Client: One loop of my target presents a glutamate, just past a phenylalanine, a serine and a proline. The protein is a DUF5606 domain-containing protein from Membranihabitans, possibly just one domain of it.

The target reads: MKIKELMSVSGLPGLYRLIATKQTGIVAESVKTGQKKFLSARSYQFSPLESIAIYTDSDALPLEDVFARMKDNPPTEGMNKADLREYFTEVIPDHDQSKVYASDIKKIVAWFTYLNENGYLEEEEVEDEAEVEENSEKEEERDTEESEDISEEE

My starting minibinder reads: QRRRELLEELSILEEAGDLLEDSASEIDRRNFAGIVLNLRRYIENGERITARQALHHQFMFENIVERARANAEERRQLRRFAGRFRRILNELLQ

A model of the two together, with the target as the first chain:
């Protein structure tokens, strides 16, 4: 999946790419619009998608694996909070409901919808257990812009 | 073996969670746990990471440390954990 360079920003819709780090924050680019802006680390919390994991009863499931499951069972439109919880339970039966909120699920569904439609969730080719990083040096990338207020607080 | 040594270093890094339990927001605690799980996955799978991946993780953890509401001693401990974190990331670089 081509999500290792993407991050979410708390309080802002959409997904971002890190362009530059500064001592007090970052310069980030909206995936959807290409707009660059400075985001203060004191005002925003940044979460690289590859480091996001969903708590379960025994362990935690990386977001990449959550998205892989969602490709096999895509979400439908128009889900309310109860629908989101039910859907997510189908995807991850043992997710920790005391730590995973409906607002988290809503964000994950919105991210999935955008990323899947724009080819970010396609599996990268892996020849064997050898080196994946070789692939990244010679691969052309598809830049896809993403914006949308996809989160809704409950 | 190098993998075993890195896993030991990661186990020490996980102790930062005790300091963060009372000093960090719930979001920052979840992000820290995610970082640890991600690093464990890299180490166990023998994966190398790109410089951009390392930068993302370093930036995230350093900001968790800066936002933590810790006294002077706890902050010194958190900064030592940040140094350990950076060394682990450097070992994972290609």
């Amino acid at each position: 999946m081509k999500i290792k360079e993407l991050m979410s920003v708390s309080g802002l819709p959409g997904l971002y790419r890190l362009i530059a780090t500064k001592q007090t924050g970052i310069v980030a680019e909206s995936v959807k619009t290409g707009q660059k802006k400075f985001l203060s680390a004191r005002s925003y919390q940044f979460s690289p998608l590859e480091s996001i994991a969903i708590y379960t009863d025994s362990d935690a499931l990386p977001l990449e694996d959550v998205f892989a499951r969602m490709k096999d069972n895509p979400p439908t439109e128009g889900m309310n909070k109860a629908d989101l919880r039910e859907y997510f339970t189908e995807v991850i039966p043992d997710h920790d409901q005391s730590k995973v909120y409906a607002s988290d699920i809503k964000k994950i569904v919105a991210w999935f919808t955008y990323l899947n439609e724009n080819g970010y969730l396609e599996e990268e080719e892996v020849e064997d257990e050898a080196e994946v990083e070789e692939n990244s040096e010679k691969e052309e990338e598809r830049d896809t812009e993403e914006s949308e207020d996809i989160s809704e607080e409950e | 073996q190098r993998r075993r040594e890195l896993l030991e270093e990661l186990s020490i890094l996980e102790e930062a969670g005790d300091l963060l339990e009372d000093s960090a927001s719930e979001i920052d605690r979840r992000n820290f746990a995610g970082i640890v799980l991600n690093l464990r996955r890299y180490i166990e799978n023998g994966e190398r990471i790109t410089a951009r991946q390392a930068l993302h993780h370093q930036f995230m953890f350093e900001n968790i440390v800066e936002r933590a509401r810790a006294n002077a001693e706890e902050r010194r401990q958190l900064r030592r954990f940040a140094g350990r974190f950076r060394r682990i990331l450097n070992e994972l670089l290609q």

Consultant: Every structure and outcome here is computed, and none is measured.

Client: Is L37E with R67M deleterious to binding?

Consultant: Yes, it is predicted to be. The swaps put a charge in the binder's second helix and remove one from its third. Neither design docks convincingly, so contacts offer no explanation.

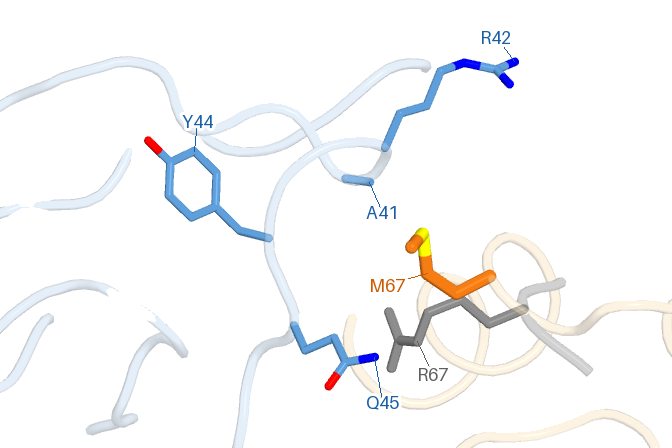
R67M near target Ala41, Arg42, Tyr44 and Gln45, with the old side chain gray, the new one orange and the target's residues blue. The close-ups each come from a single predicted structure, whose polar contacts are dashed; the text follows the consensus of the predictions, so the two can differ.

Client: Does Q94R leave binding unchanged?

Consultant: No, predicted binding goes up, making this candidate the current lead. The binder's last residue, previously without a reliable placement, now grazes target Glu129. Opposite charges may help, but that is thin evidence.

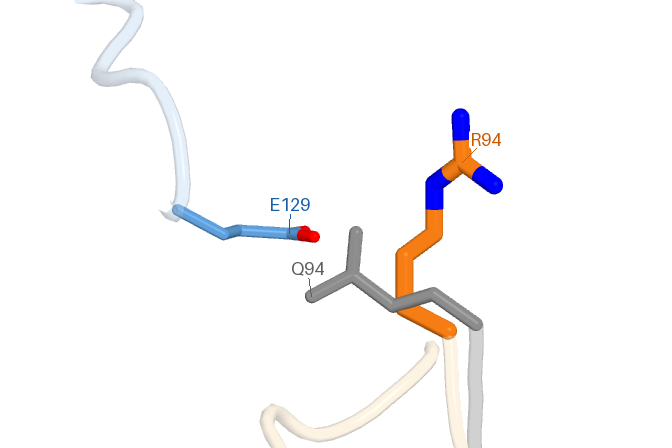
Q94R near target Glu129, with the old binder laid onto the new pose.

Client: Does the A51R variant hold on more tightly?

Consultant: Seemingly not; its modelled grip loosens. Ala51, in the binder's third helix, rests against target Val132. With the long, charged arginine there, no dependable pose emerges.

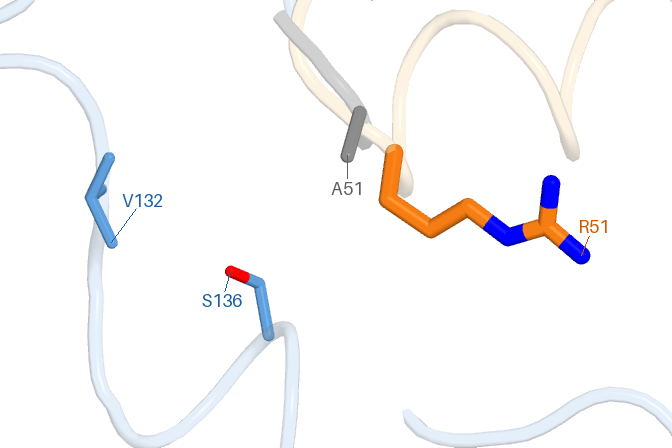
A51R with target Val132 and Ser136.

Client: Is L55A deleterious?

Consultant: Yes, according to the prediction. Leu55, in the same helix, leans on target Thr21. Alanine offers much less nonpolar surface, which may be why the docking becomes uncertain.

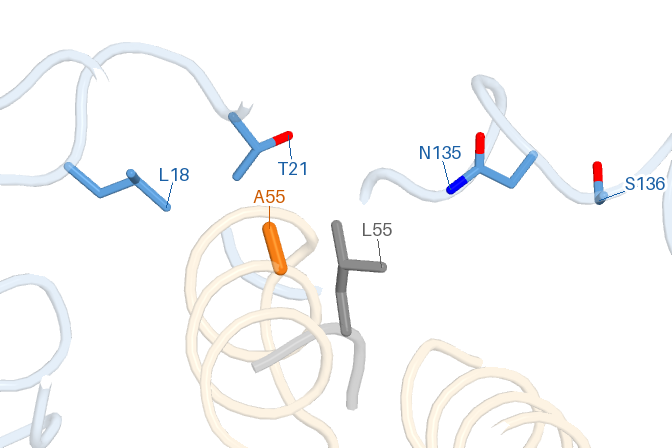
L55A with target Leu18, Thr21, Asn135 and Ser136.

Client: Does A51R with H56L leave binding unchanged?

Consultant: No, predicted binding rises sharply, and this becomes the current lead. The binder repositions, and its Arg51 has no lasting partner. Its His56 lay against target Glu5, Met7, Leu18 and Pro48; leucine keeps Met7 and Pro48. Since A51R alone does worse, Leu56 is the likely source of the gain, perhaps because it suits those greasy neighbors better than a polar ring.

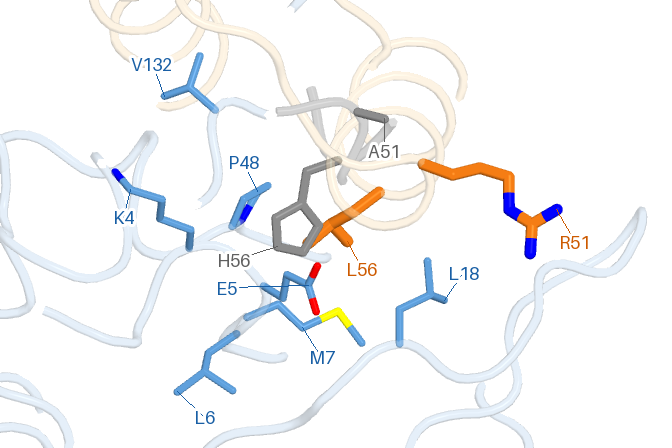
H56L and A51R with target residues including Met7, Leu18, Pro48 and Val132.

Client: Does the candidate with N31M, L55V and R67Y hold on more tightly?

Consultant: Seemingly not; the computed grip weakens and the pose moves. At binder position 31, a hydrogen bond to target Ser47 gives way to packing against Ser47 and Pro48. Val55 settles on target Leu18, which leucine only brushed. Tyr67 bonds to the target's Ala41 backbone, whereas arginine lay against Gln45. No single swap can be blamed.

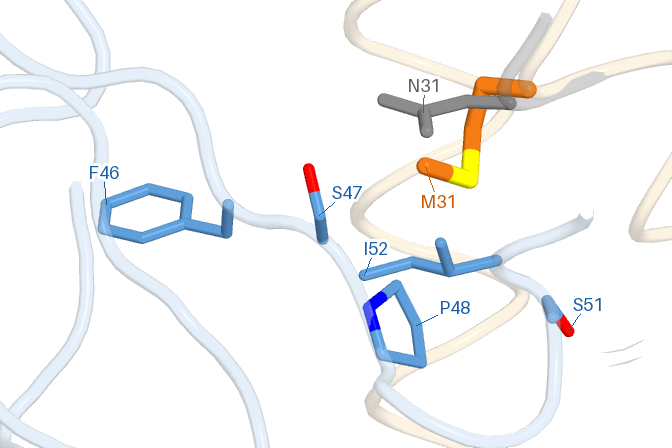
N31M with target Phe46, Ser47, Pro48, Ser51 and Ile52.

Client: Is G34H with N63Y deleterious?

Consultant: Yes, the prediction is worse. Both old residues barely reach the target. Now His34 hydrogen-bonds to the target's Ser51 backbone, and Tyr63 presses on its Ala41. But the binder shifts and its Leu37 leaves target Pro62, so the added bulk may disrupt the wider fit.

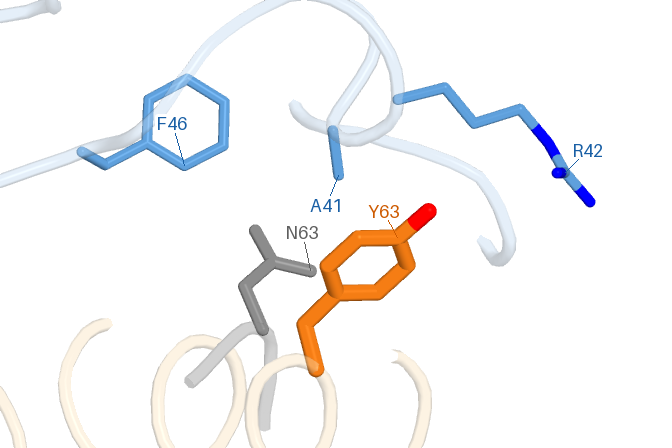
N63Y with target Ala41, Arg42 and Phe46.

Client: Does N38M leave binding unchanged?

Consultant: No, predicted binding improves, and the current lead takes on Met38. Asn38, in the second helix, hydrogen-bonds to target Glu50 and Ser51. Methionine gives up both bonds but still lies against Glu50. Plausibly, covering the glutamate's carbon stem is worth more here than bonds that water could also supply.

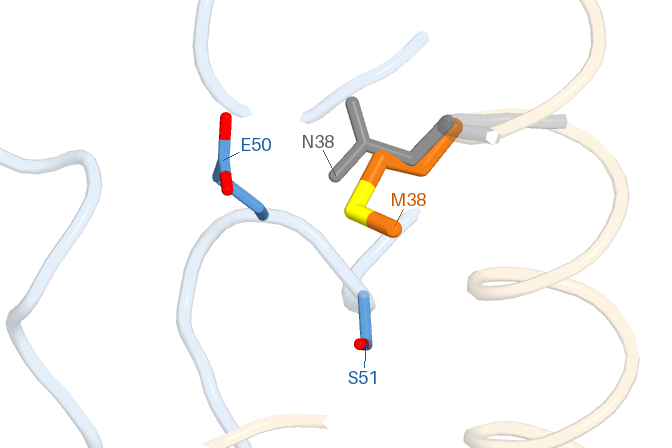
N38M with target Glu50 and Ser51.

Client: Does the A33T and F59I variant hold on more tightly?

Consultant: Seemingly yes, in the model, so both swaps carry forward. Binder Ala33 skims target Tyr55, while threonine hydrogen-bonds to it and nestles against it and Ala53. Binder Phe59 spans target Thr21, Gly25, Ile26, Ala41 and Phe46; isoleucine meets only Gln23. As the pose shifts, binder Arg41 and Glu47 gain salt bridges to target Glu64 and Lys4, though some contacts with Glu5 and Lys4 go. The credit belongs to the pair.

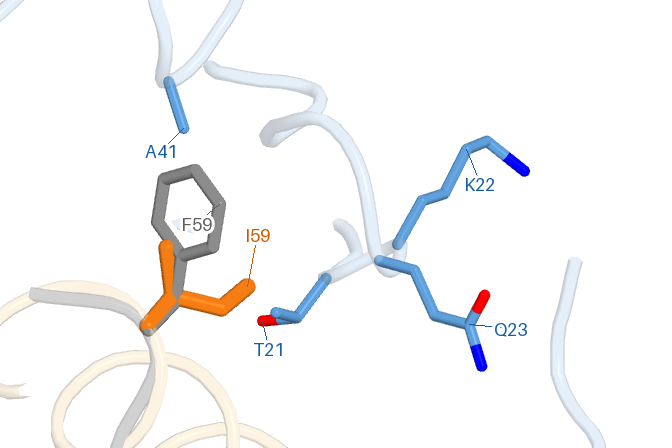
F59I with target Thr21, Lys22, Gln23 and Ala41, the old binder laid onto the new pose.

Client: Is Y42F deleterious?

Consultant: Yes, severely so in the prediction. Tyr42, in the binder's second helix, sits against target Glu50 and hydrogen-bonds to it. Phenylalanine lacks the hydroxyl and scarcely reaches the glutamate. Despite new contacts elsewhere, the salt bridge to target Lys4 also disappears. The hydroxyl looks like an anchor.

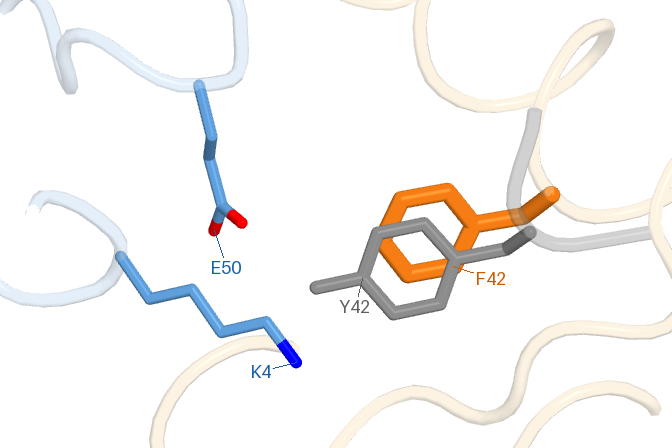
Y42F with target Lys4 and Glu50.

Client: Does Y42W leave binding unchanged?

Consultant: No, predicted binding drops steeply. Tryptophan keeps the packing against target Glu50 but not the hydrogen bond. The binder moves, losing its bridges to target Lys4 and Glu64. An aromatic ring is apparently not enough without a well-placed donor.

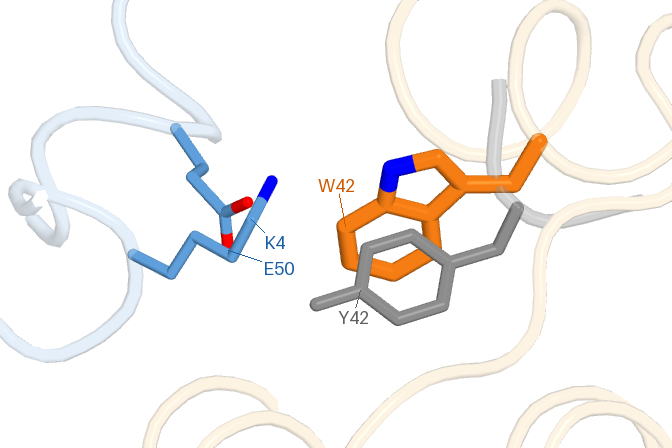
Y42W with target Lys4 and Glu50.

Client: Does the candidate with Y42F, N63H and R67H hold on more tightly?

Consultant: Seemingly not; its predicted grip is far looser. Phe42 touches target Glu50 without bonding to it. Binder position 63 trades a hydrogen bond to the target's Ala41 backbone for contact with Gln45, which position 67 leaves. Y42F alone causes a similarly large drop, and the histidines do not rescue it.

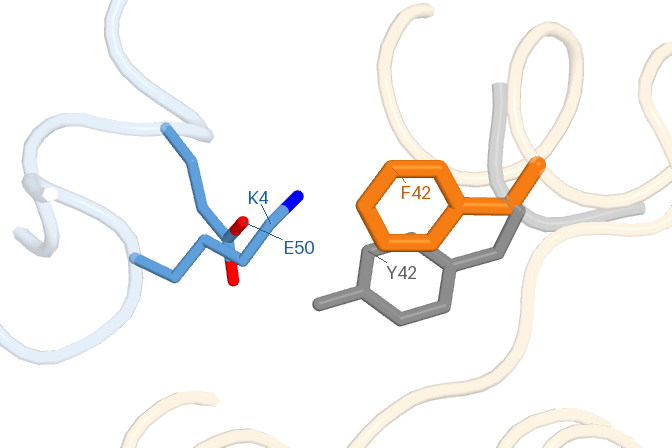
Y42F, in the triple swap, with target Lys4 and Glu50.

Client: Is the combination of R51L, Q53R and M60I deleterious?

Consultant: No, it is predicted to be advantageous, and it becomes the current lead. All three lie in the third helix. Gln53 bonds to the target's Lys4 backbone, whereas Arg53 forms salt bridges to target Glu5 and Glu50. Leu51 has no steady partner, where arginine only brushed the target's tail, and Ile60 covers target Phe46 and Pro48 as methionine did. The bridges are an attractive explanation, but the pose shifts and no swap is tested alone.

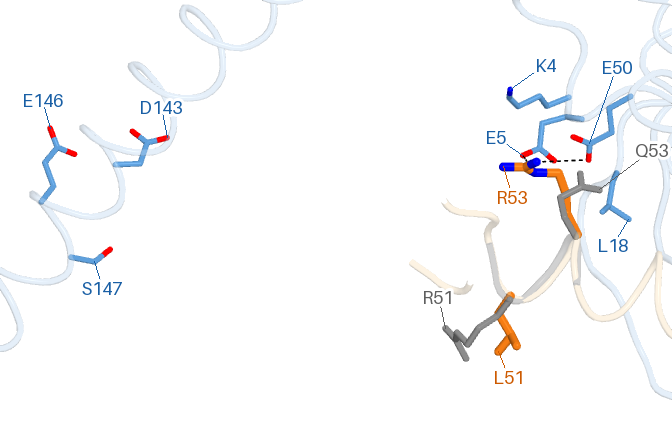
Q53R and R51L with target residues including Lys4, Glu5, Glu50, Asp143 and Ser147.

Client: Does T33A leave binding unchanged?

Consultant: Yes, about unchanged in the prediction, so Thr33 stays. In the current lead it only skims target Ala53, Tyr55 and Ala60, and alanine still skims Tyr55. The pose adjusts, exchanging some contacts for others. Threonine seems dispensable in this setting.

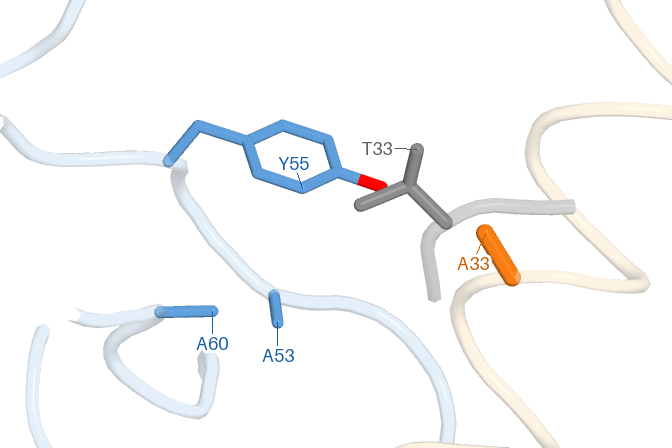
T33A with target Ala53, Tyr55 and Ala60.

Client: Does the R52L and R67H variant hold on more tightly?

Consultant: Seemingly not; its computed grip stays similar, and neither swap is kept. Binder Arg52 bridges to target Glu5, touches Leu18 and makes a backbone hydrogen bond to Thr21. Leucine instead lies against Leu18 and Ala20. Position 67 grazes target Gln45 either way. Binder Arg53 also loses Glu5, so nonpolar contact may be offsetting the missing bridges.

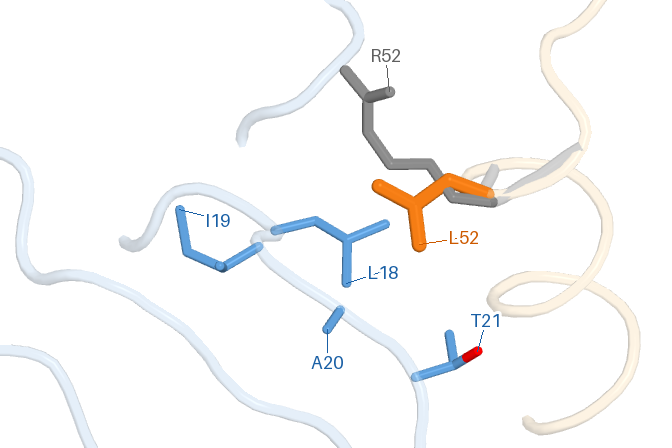
R52L with target Leu18, Ile19, Ala20 and Thr21, the old binder laid onto the new pose.

Client: Which design comes out best?

Consultant: The one carrying A33T, N38M, A51L, Q53R, H56L, F59I, M60I and Q94R. It is predicted to bind far better than the start, with a confidently modelled interface.

Its sequence is: QRRRELLEELSILEEAGDLLEDSASEIDRRNFTGIVLMLRRYIENGERITLRRALLHQIIFENIVERARANAEERRQLRRFAGRFRRILNELLR

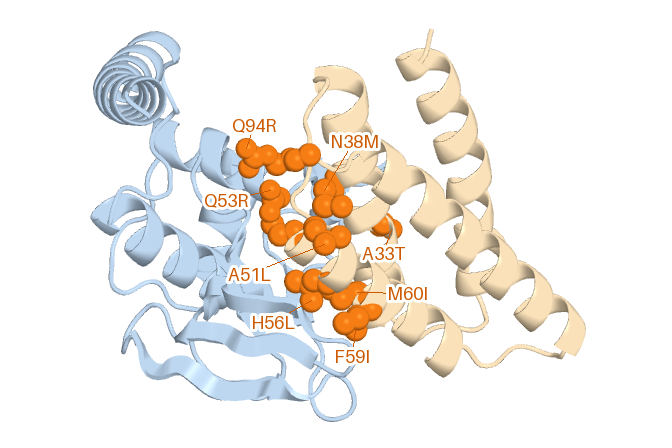
The final complex, with the target pale blue, the binder pale orange and side chains that differ from the start as orange spheres.

Client: So what does this target want from a binder?

Consultant: The predictions favor a partner built around target Glu50. Binder Tyr42 hydrogen-bonds to it, Met38 lies against it and Arg53 pairs with its charge. Nearby, they favor aliphatic side chains such as Leu56 and Ile60 over the target's Phe46 and Pro48, with Leu55 against Thr21 and Leu37 against Ala60 and Pro62.

Complementary charges complete the modelled interface: binder Arg30 with target Asp104, Arg41 with Asp65, and Glu47 with Lys4, though none is tested by a swap. The bridges to target Glu5 look negotiable, as does binder position 33.

The predictions argue most strongly against replacing Tyr42 with another aromatic residue. They also disfavor enlarging positions 34 and 63 together and, on evidence from an early pose, trimming Leu55 to alanine.